# Design review: a minibinder for the 13 kDa ribonucleoprotein-associated protein

The target is the eukaryotic 13 kDa ribonucleoprotein-associated protein, a small RNA-binding protein.

Target sequence: MSAQPNPKAFPLANAQLTNQILDLIQQAQHYKQLKKGANEATKTLNRGICEFIVMTADVEPIEIVLHLPLLCEDKNVPYVFLPSKTALGRACGVSRPVIAASVTTNEARELNAQIQAVKNEIEKLLI

The site spans a helix carrying target L66, L70, E73 and D74, the C-terminal helix ending at I127, and an N-terminal loop carrying F10. The binder is a 92-residue helical protein whose helices 2, 3 and 4 face this surface.

Starting binder: DEEREKKLREILEENKEFFEDVTDSNLVRQILDRYYRIKEYMENNGLSKEQAIKNFKKHIEVYEADKDPKRAKLAKKFIRKYKILLKILEKQ

Backbone model:
Amino acid sequence: MSAQPNPKAFPLANAQLTNQILDLIQQAQHYKQLKKGANEATKTLNRGICEFIVMTADVEPIEIVLHLPLLCEDKNVPYVFLPSKTALGRACGVSRPVIAASVTTNEARELNAQIQAVKNEIEKLLI
Amino acid sequence: DEEREKKLREILEENKEFFEDVTDSNLVRQILDRYYRIKEYMENNGLSKEQAIKNFKKHIEVYEADKDPKRAKLAKKFIRKYKILLKILEKQ
């Protein structure tokens, strides 16, 4: 039995990048640099405090997140789809699925190097 | 910063035929910034021209497949952006 990823969930992170992003999201939650949910992600993009956006390819219907790629394009913010909303929820520190999240800017800079490394990997998929 | 602006002007002049119908200066700037970034990735990170072309065609395919009228205006803008980026990249 195989599941095909939703073709609208582009770009899709491979397993290695997915694990790197989920690890960073756990740390971002700890440093309070994480907003969870499509509405909160939208707010961070409009406020200009968003470093990058993650969404999930298994959200149903996928259309509930499809404004985010376009807003990210308009704001020049990297974005990527991860395979599993359950895995993203766990990384966010909640017991429910999370379909989108925003890693936000922080002046403290503890995560800056790791955030930049992830942004570069996402940009390679978007370029 | 001045060196970057000089390079963006050079990219525009070398490729001006692809911008003849583009009146949105924000869109022109986005295209130039993206192409400059692509050149940096190709020089420093091993991004191939072929992979960039594949990614742009996929972006176009995804946005063309999205028929929601609420997103149509932005999707059309970015389809145009990626079509111009393809022309610039394929010229090289």
């Amino acid at each position: 039995m195989s599941a095909q990823p939703n073709p609208k969930a582009f770009p899709l992170a491979n397993a290695q990048l997915t694990n790197q992003i989920l690890d960073l999201i756990q740390q971002a939650q700890h440093y309070k640099q994480l907003k969870k949910g499509a509405n909160e992600a939208t707010k961070t993009l409009n406020r200009g405090i968003c470093e990058f956006i993650v969404m999930t390819a298994d959200v149903e219907p996928i259309e509930i997140v499809l404004h985010l790629p376009l807003l990210c394009e308009d704001k020049n913010v990297p974005y990527v789809f991860l395979p599993s909303k359950t895995a993203l929820g766990r990384a966010c520190g909640v017991s429910r699925p999370v379909i989108a999240a925003s890693v936000t800017t922080n002046e403290a800079r503890e995560l800056n190097a790791q955030i930049q490394a992830v942004k570069n990997e996402i940009e390679k998929l978007l370029i | 910063d001045e060196e970057r602006e000089k390079k963006l002007r050079e990219i525009l002049e070398e490729n001006k035929e692809f911008f003849e119908d583009v009146t949105d200066s924000n869109l022109v700037r986005q295209i130039l910034d993206r192409y400059y970034r692509i050149k940096e990735y190709m020089e420093n990170n091993g991004l191939s021209k072929e992979q960039a072309i594949k990614n742009f065609k996929k972006h176009i395919e995804v946005y063309e497949a999205d028929k929601d009228p609420k997103r149509a205006k932005l999707a059309k803008k970015f389809i145009r952006k990626y079509k111009i980026l393809l022309k610039i990249l394929e010229k090289q």

All structures and binding changes here are computed, with none measured in the lab. Each round is compared with the working design, the best one so far. Swaps are always in the binder, and target residues are identified as such.

## The rim of the site and the target's C-terminus

Round 1 combines Q30R, K58T and R71E, and predicted affinity falls. K58 in helix 3 lies against target F10, whereas threonine only grazes target P7. R71 in helix 4 covers target L66, H67 and L70, while glutamate just brushes the latter two. Position 30 stays marginal. Lost packing from the two long side chains is a plausible cause, though no swap is isolated. The starting binder stays.

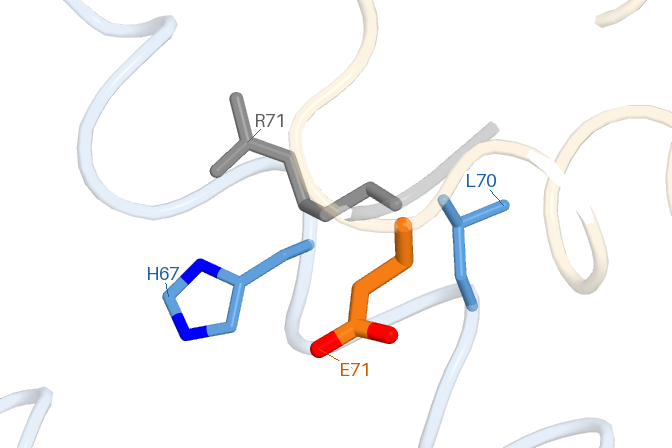
R71E near target H67 and L70, with the old binder laid onto the new pose; close-ups show old side chains in gray, new ones in orange and target residues in blue. Each close-up shows one of several predicted models, with close polar atoms joined by dashes; the text counts only contacts that most of the models share.

Round 2 makes F56L in helix 3, and the modelled interaction gets stronger. Both side chains touch target I127. Around the swap, binder R37 and Y41 gain contacts with target N120, and H59 gains a hydrogen bond to target E73, while a few other contacts lapse. The smaller leucine may let the helices settle more favorably. F56L enters the working design.

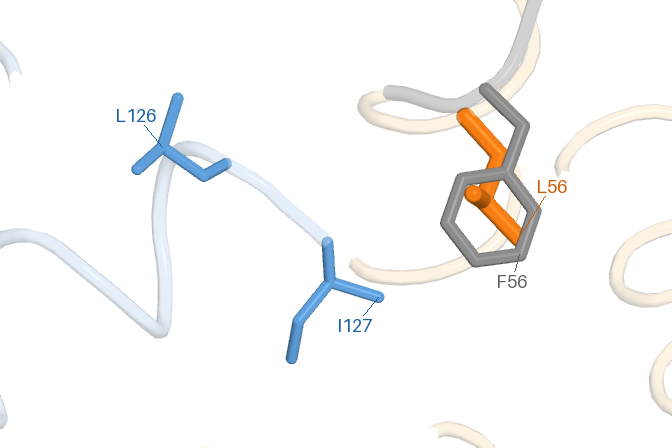
F56L beside target L126 and I127.

Round 3 pairs G46E with L74M, for a positive predicted effect. In the loop after helix 2, glycine offers target K124 only a backbone hydrogen bond. Glutamate packs against that lysine and forms a salt bridge with it, despite the like charge of nearby target E121. In helix 4, methionine covers target L70 as leucine does. The salt bridge is an appealing explanation, but the swaps are not separated. Both are carried forward.

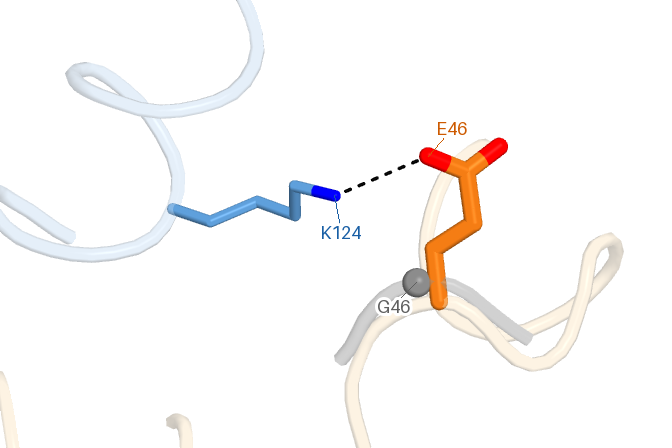
G46E beside target K124.

## The faces of helices 2 and 3

In round 4, R37W, Y41D and Y63V together make predicted affinity fall sharply. In helix 2, tryptophan touches target E123 but gives up arginine's salt bridge there and its hydrogen bond to target N120. Y41 spans target N120, E123, K124 and I127, while aspartate scarcely reaches K124. In helix 3, valine loses tyrosine's hydrogen bonds to target E73 and Y79 and most of its contact with L70. Shrinking two aromatics probably leaves gaps, although the blame cannot be divided. None is kept.

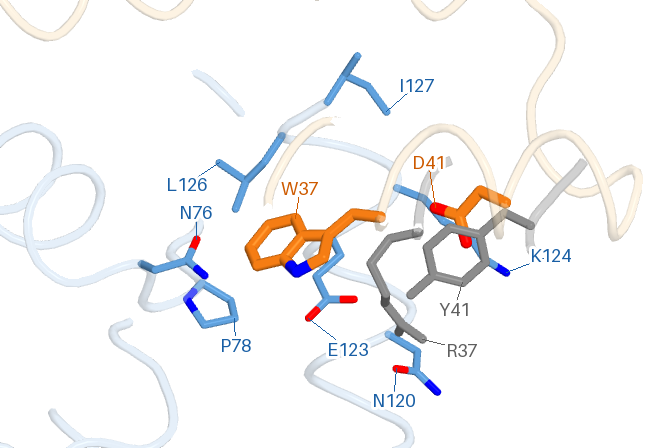
Y41D and R37W with target residues including N120, E123, K124 and I127.

Round 5 tries V62D alone, and the predicted effect is strongly negative. Valine in helix 3 rests on target F10, whereas aspartate makes only glancing contact with F10 and P7. A carboxylate is costly to strip of water and a poor partner for a phenyl ring, which likely explains the loss. V62 stays.

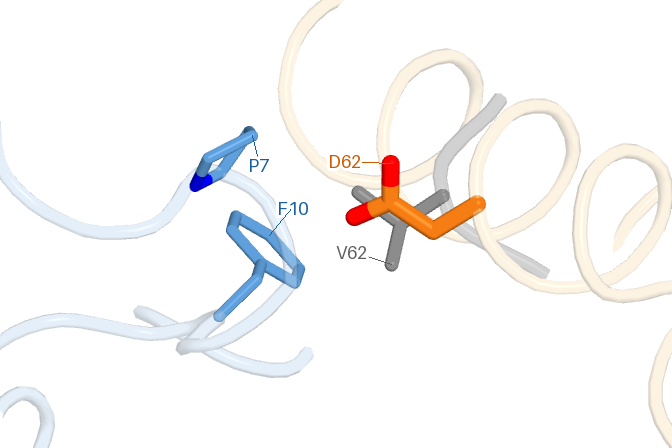
V62D near target P7 and F10.

With K58Y and R71L in round 6, the modelled interaction becomes much weaker. Tyrosine still meets target F10, and leucine still covers target L66 and L70, even removing a like-charge approach to target K8. Elsewhere, binder H59 and Y63 each lose a contact with target E73. These changes do not clearly explain so large a drop, and both swaps are discarded.

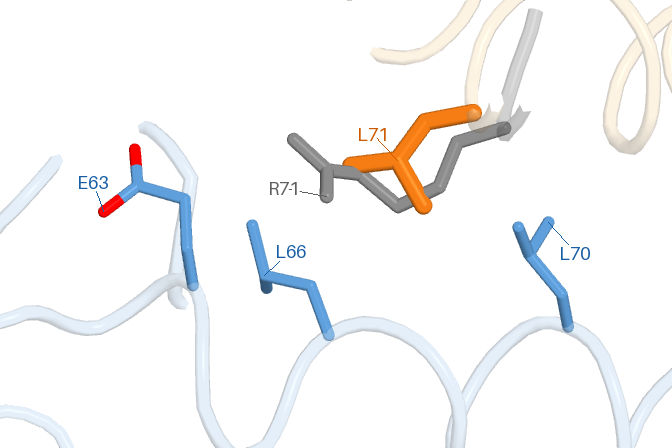
R71L with target E63, L66 and L70.

## The acidic patches and their surroundings

Round 7 tests Q30H in helix 2, and predicted affinity holds about level. Neither side chain makes a steady target contact, so the position seems to lie outside the interface. Q30 remains.

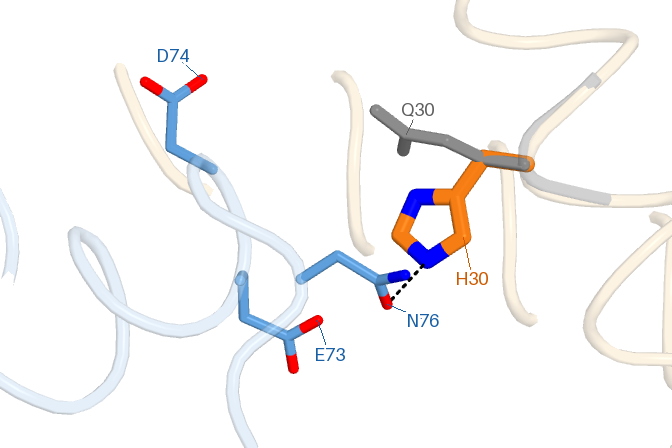
Q30H with target E73, D74 and N76.

Round 8 brings Y41F, L47I and A52M, with an essentially neutral predicted effect. Phenylalanine drops tyrosine's hydrogen bonds and its contact with target I127, but still lies along target N120, E123 and K124. Isoleucine in the loop keeps leucine's contact with target I127, and methionine in helix 3 reaches that residue better than alanine does. Gains and losses may cancel. The working design is unchanged.

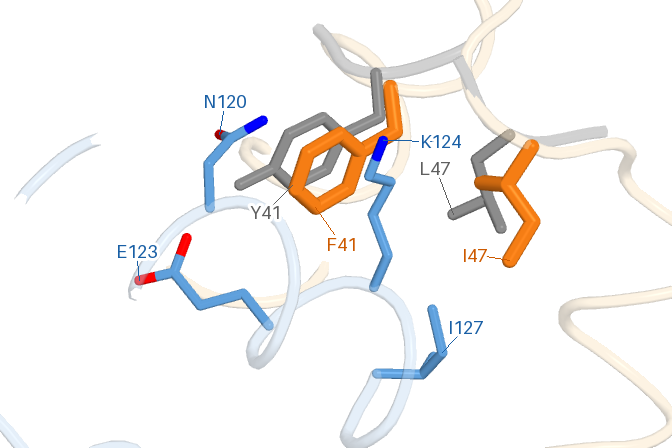
Y41F and L47I with target N120, E123, K124 and I127.

Round 9 introduces F78R in helix 4, and predicted affinity drops steeply. Phenylalanine lies across target L70, E73 and D74. Arginine forms salt bridges with both acids and a hydrogen bond to the L70 backbone, but loses the packing on L70, and binder K77 loses its bridge to target D74. Nonpolar cover appears to be worth more here than added charge pairs, especially with binder K77 and K81 already serving these acids. F78 stays.

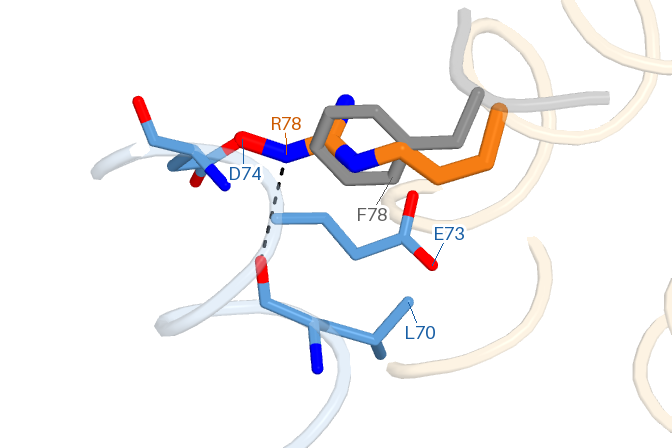
F78R against target L70, E73 and D74.

R37K, in round 10, leaves the modelled interaction about as strong as before. Lysine loses the hydrogen bond to target N120 and only brushes target E123, so arginine's exact bonding pattern seems dispensable. The swap is not adopted.

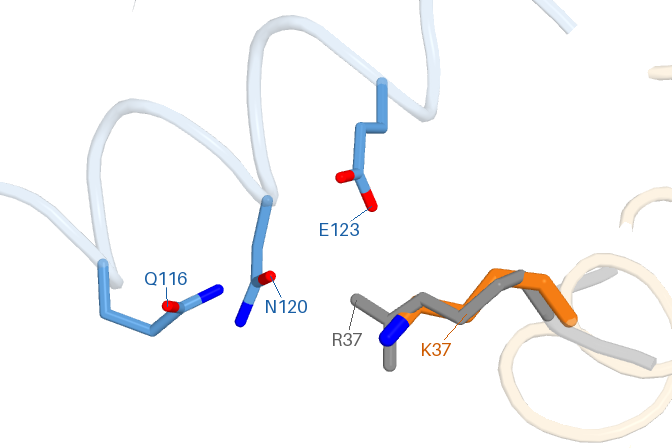
R37K with target Q116, N120 and E123.

Round 11 joins Q30H with L47I, and predicted affinity hardly moves. Histidine again finds no steady partner. Isoleucine touches target K124 as well as I127, a small addition with no evident benefit. Neither is kept.

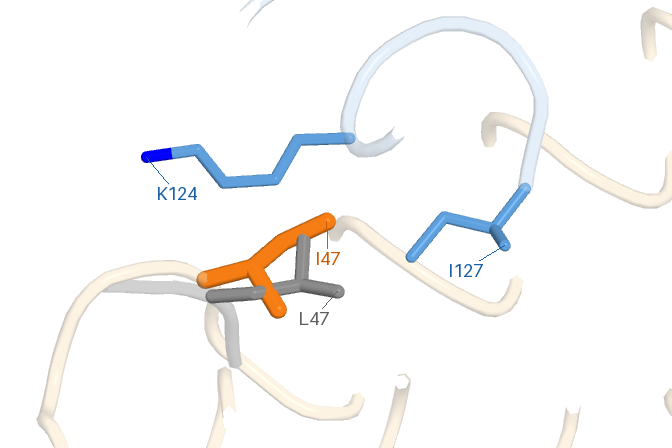
L47I beside target K124 and I127.

For R37L, E46D and K77L in round 12, the predicted effect is large and negative. Each removes a salt bridge. L37 merely packs against target E123, the shorter D46 touches target K124 without pairing with it, and L77 in helix 4 loses target D74 altogether. Since round 10 tolerates a weakened bridge at position 37, the cause may be the lost positive charge there, the other swaps, or their sum. All three are dropped.

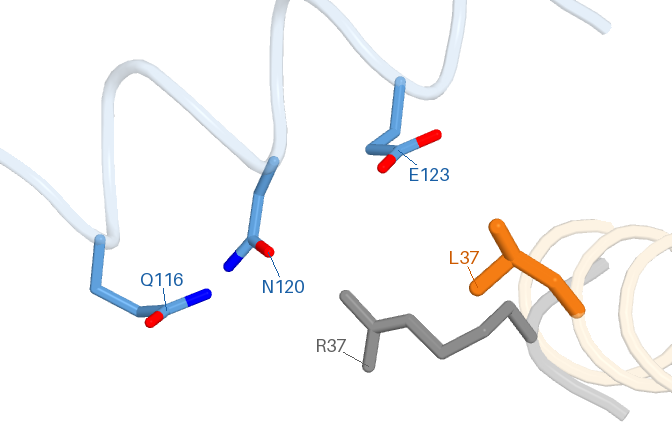
R37L with target Q116, N120 and E123.

## The aromatic contacts and their neighbors

Round 13 isolates Y41F, and predicted affinity is effectively unchanged. The ring still covers target N120, E123, K124 and I127 without the two hydrogen bonds, suggesting that packing is this position's main contribution. Y41 stays in the working design.

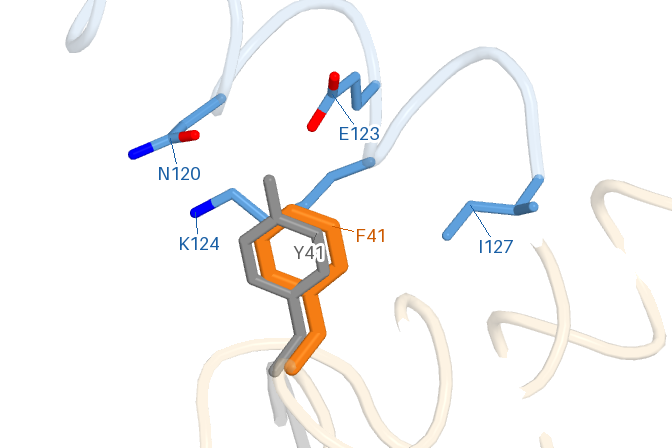
Y41F against target N120, E123, K124 and I127.

Round 14 combines Q30H and Y41F, again with a neutral predicted effect. Phenylalanine keeps the same packing and histidine remains out of contact, matching how each behaves alone. The pair is set aside.

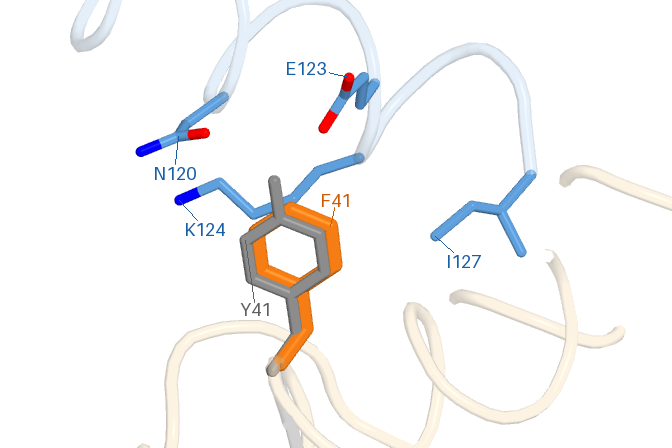
Y41F with target N120, E123, K124 and I127.

Round 15 applies K58L, V62Q and R71W, and the modelled interaction weakens greatly. Positions 58 and 62 both still touch target F10, while tryptophan keeps target L70 and trades L66 for H67. A polar group at 62 may be unwelcome, as in round 5, but the contacts do not settle the cause. Positions 58 and 71 have only changed together, so their effects remain entangled. None is retained.

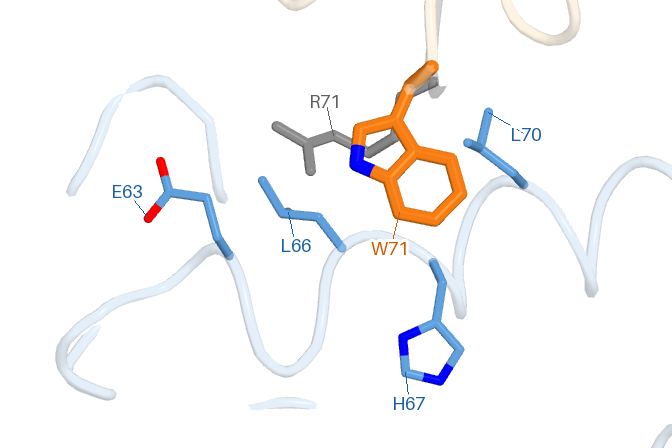
R71W with target E63, L66, H67 and L70.

With R37K and Y63F in round 16, predicted affinity stays much the same. Lysine loses the bond to target N120 but this time keeps the salt bridge to E123. Phenylalanine gives up the hydrogen bonds to target E73 and Y79 while preserving packing on L70 and E73. Here too, the ring seems to matter more than the hydroxyl. The working design stands.

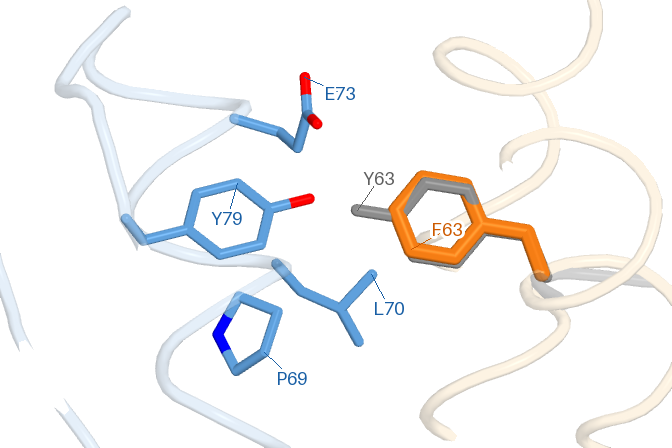
Y63F with target P69, L70, E73 and Y79.

Round 17 combines I38L, Y41F and Y63F, and predicted affinity rises. Leucine in helix 2 touches target I127, as isoleucine does. Both phenylalanines keep their packing without the tyrosine hydrogen bonds, and binder R34 regains a salt bridge to target E73. Y41F and Y63F appear in neutral rounds earlier, which hints at I38L, but it is never tested alone and the combination may be what counts. All three are kept.

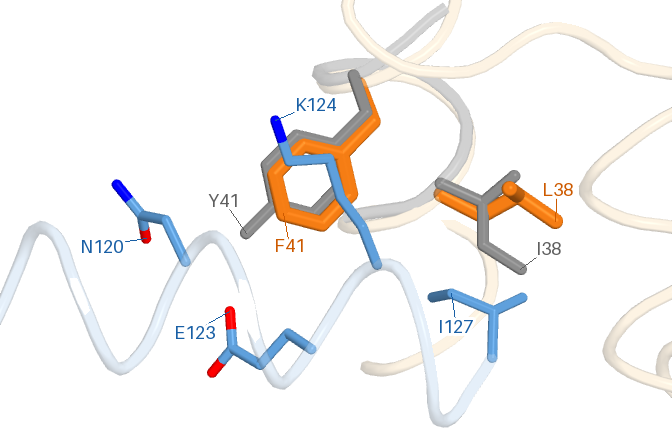
Y41F and I38L with target N120, E123, K124 and I127.

## The whole interface

The best design comes from round 17 and carries I38L, Y41F, G46E, F56L, Y63F and L74M. Its predicted binding is far stronger than the starting binder's, and its interface is modelled with confidence.

Final binder: DEEREKKLREILEENKEFFEDVTDSNLVRQILDRYYRLKEFMENNELSKEQAIKNLKKHIEVFEADKDPKRAKMAKKFIRKYKILLKILEKQ

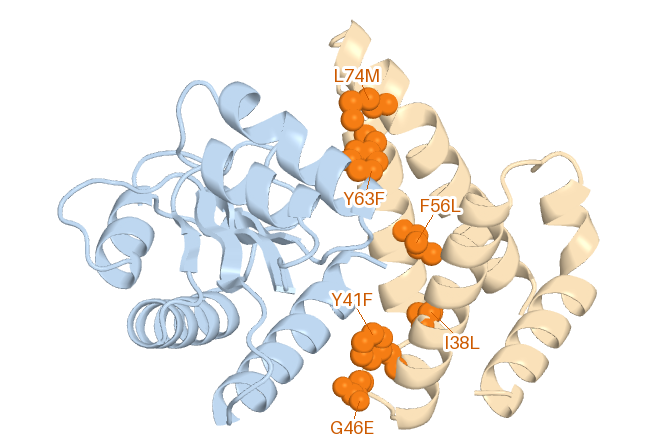
The final complex, with the target in pale blue, the binder in pale orange and side chains that differ from the start as orange spheres.

The predictions favor nonpolar cover at three places on the target. Target L70 takes aromatic rings at binder positions 63 and 78, flanked by M74 and the long chain of R71. Target F10 takes a nonpolar residue such as valine at 62, alongside binder K58 and H59. Target I127 and the helix before it take leucines at 38 and 56 and a ring at 41. Neither 41 nor 63 appears to need a hydroxyl.

Around these patches, the predictions favor complementary charges: binder R34 and K81 for target E73, K77 for target D74, arginine or lysine at 37 for target E123, and glutamate at 46 for target K124. Swaps at 30 and 47 offer little.

The clearest things to avoid are aspartate at 62 and arginine at 78, each strongly disfavored on its own. Predictions from combined swaps also argue against shrinking the rings at 41 and 63, removing several salt bridges at once, or replacing K58 and R71 together.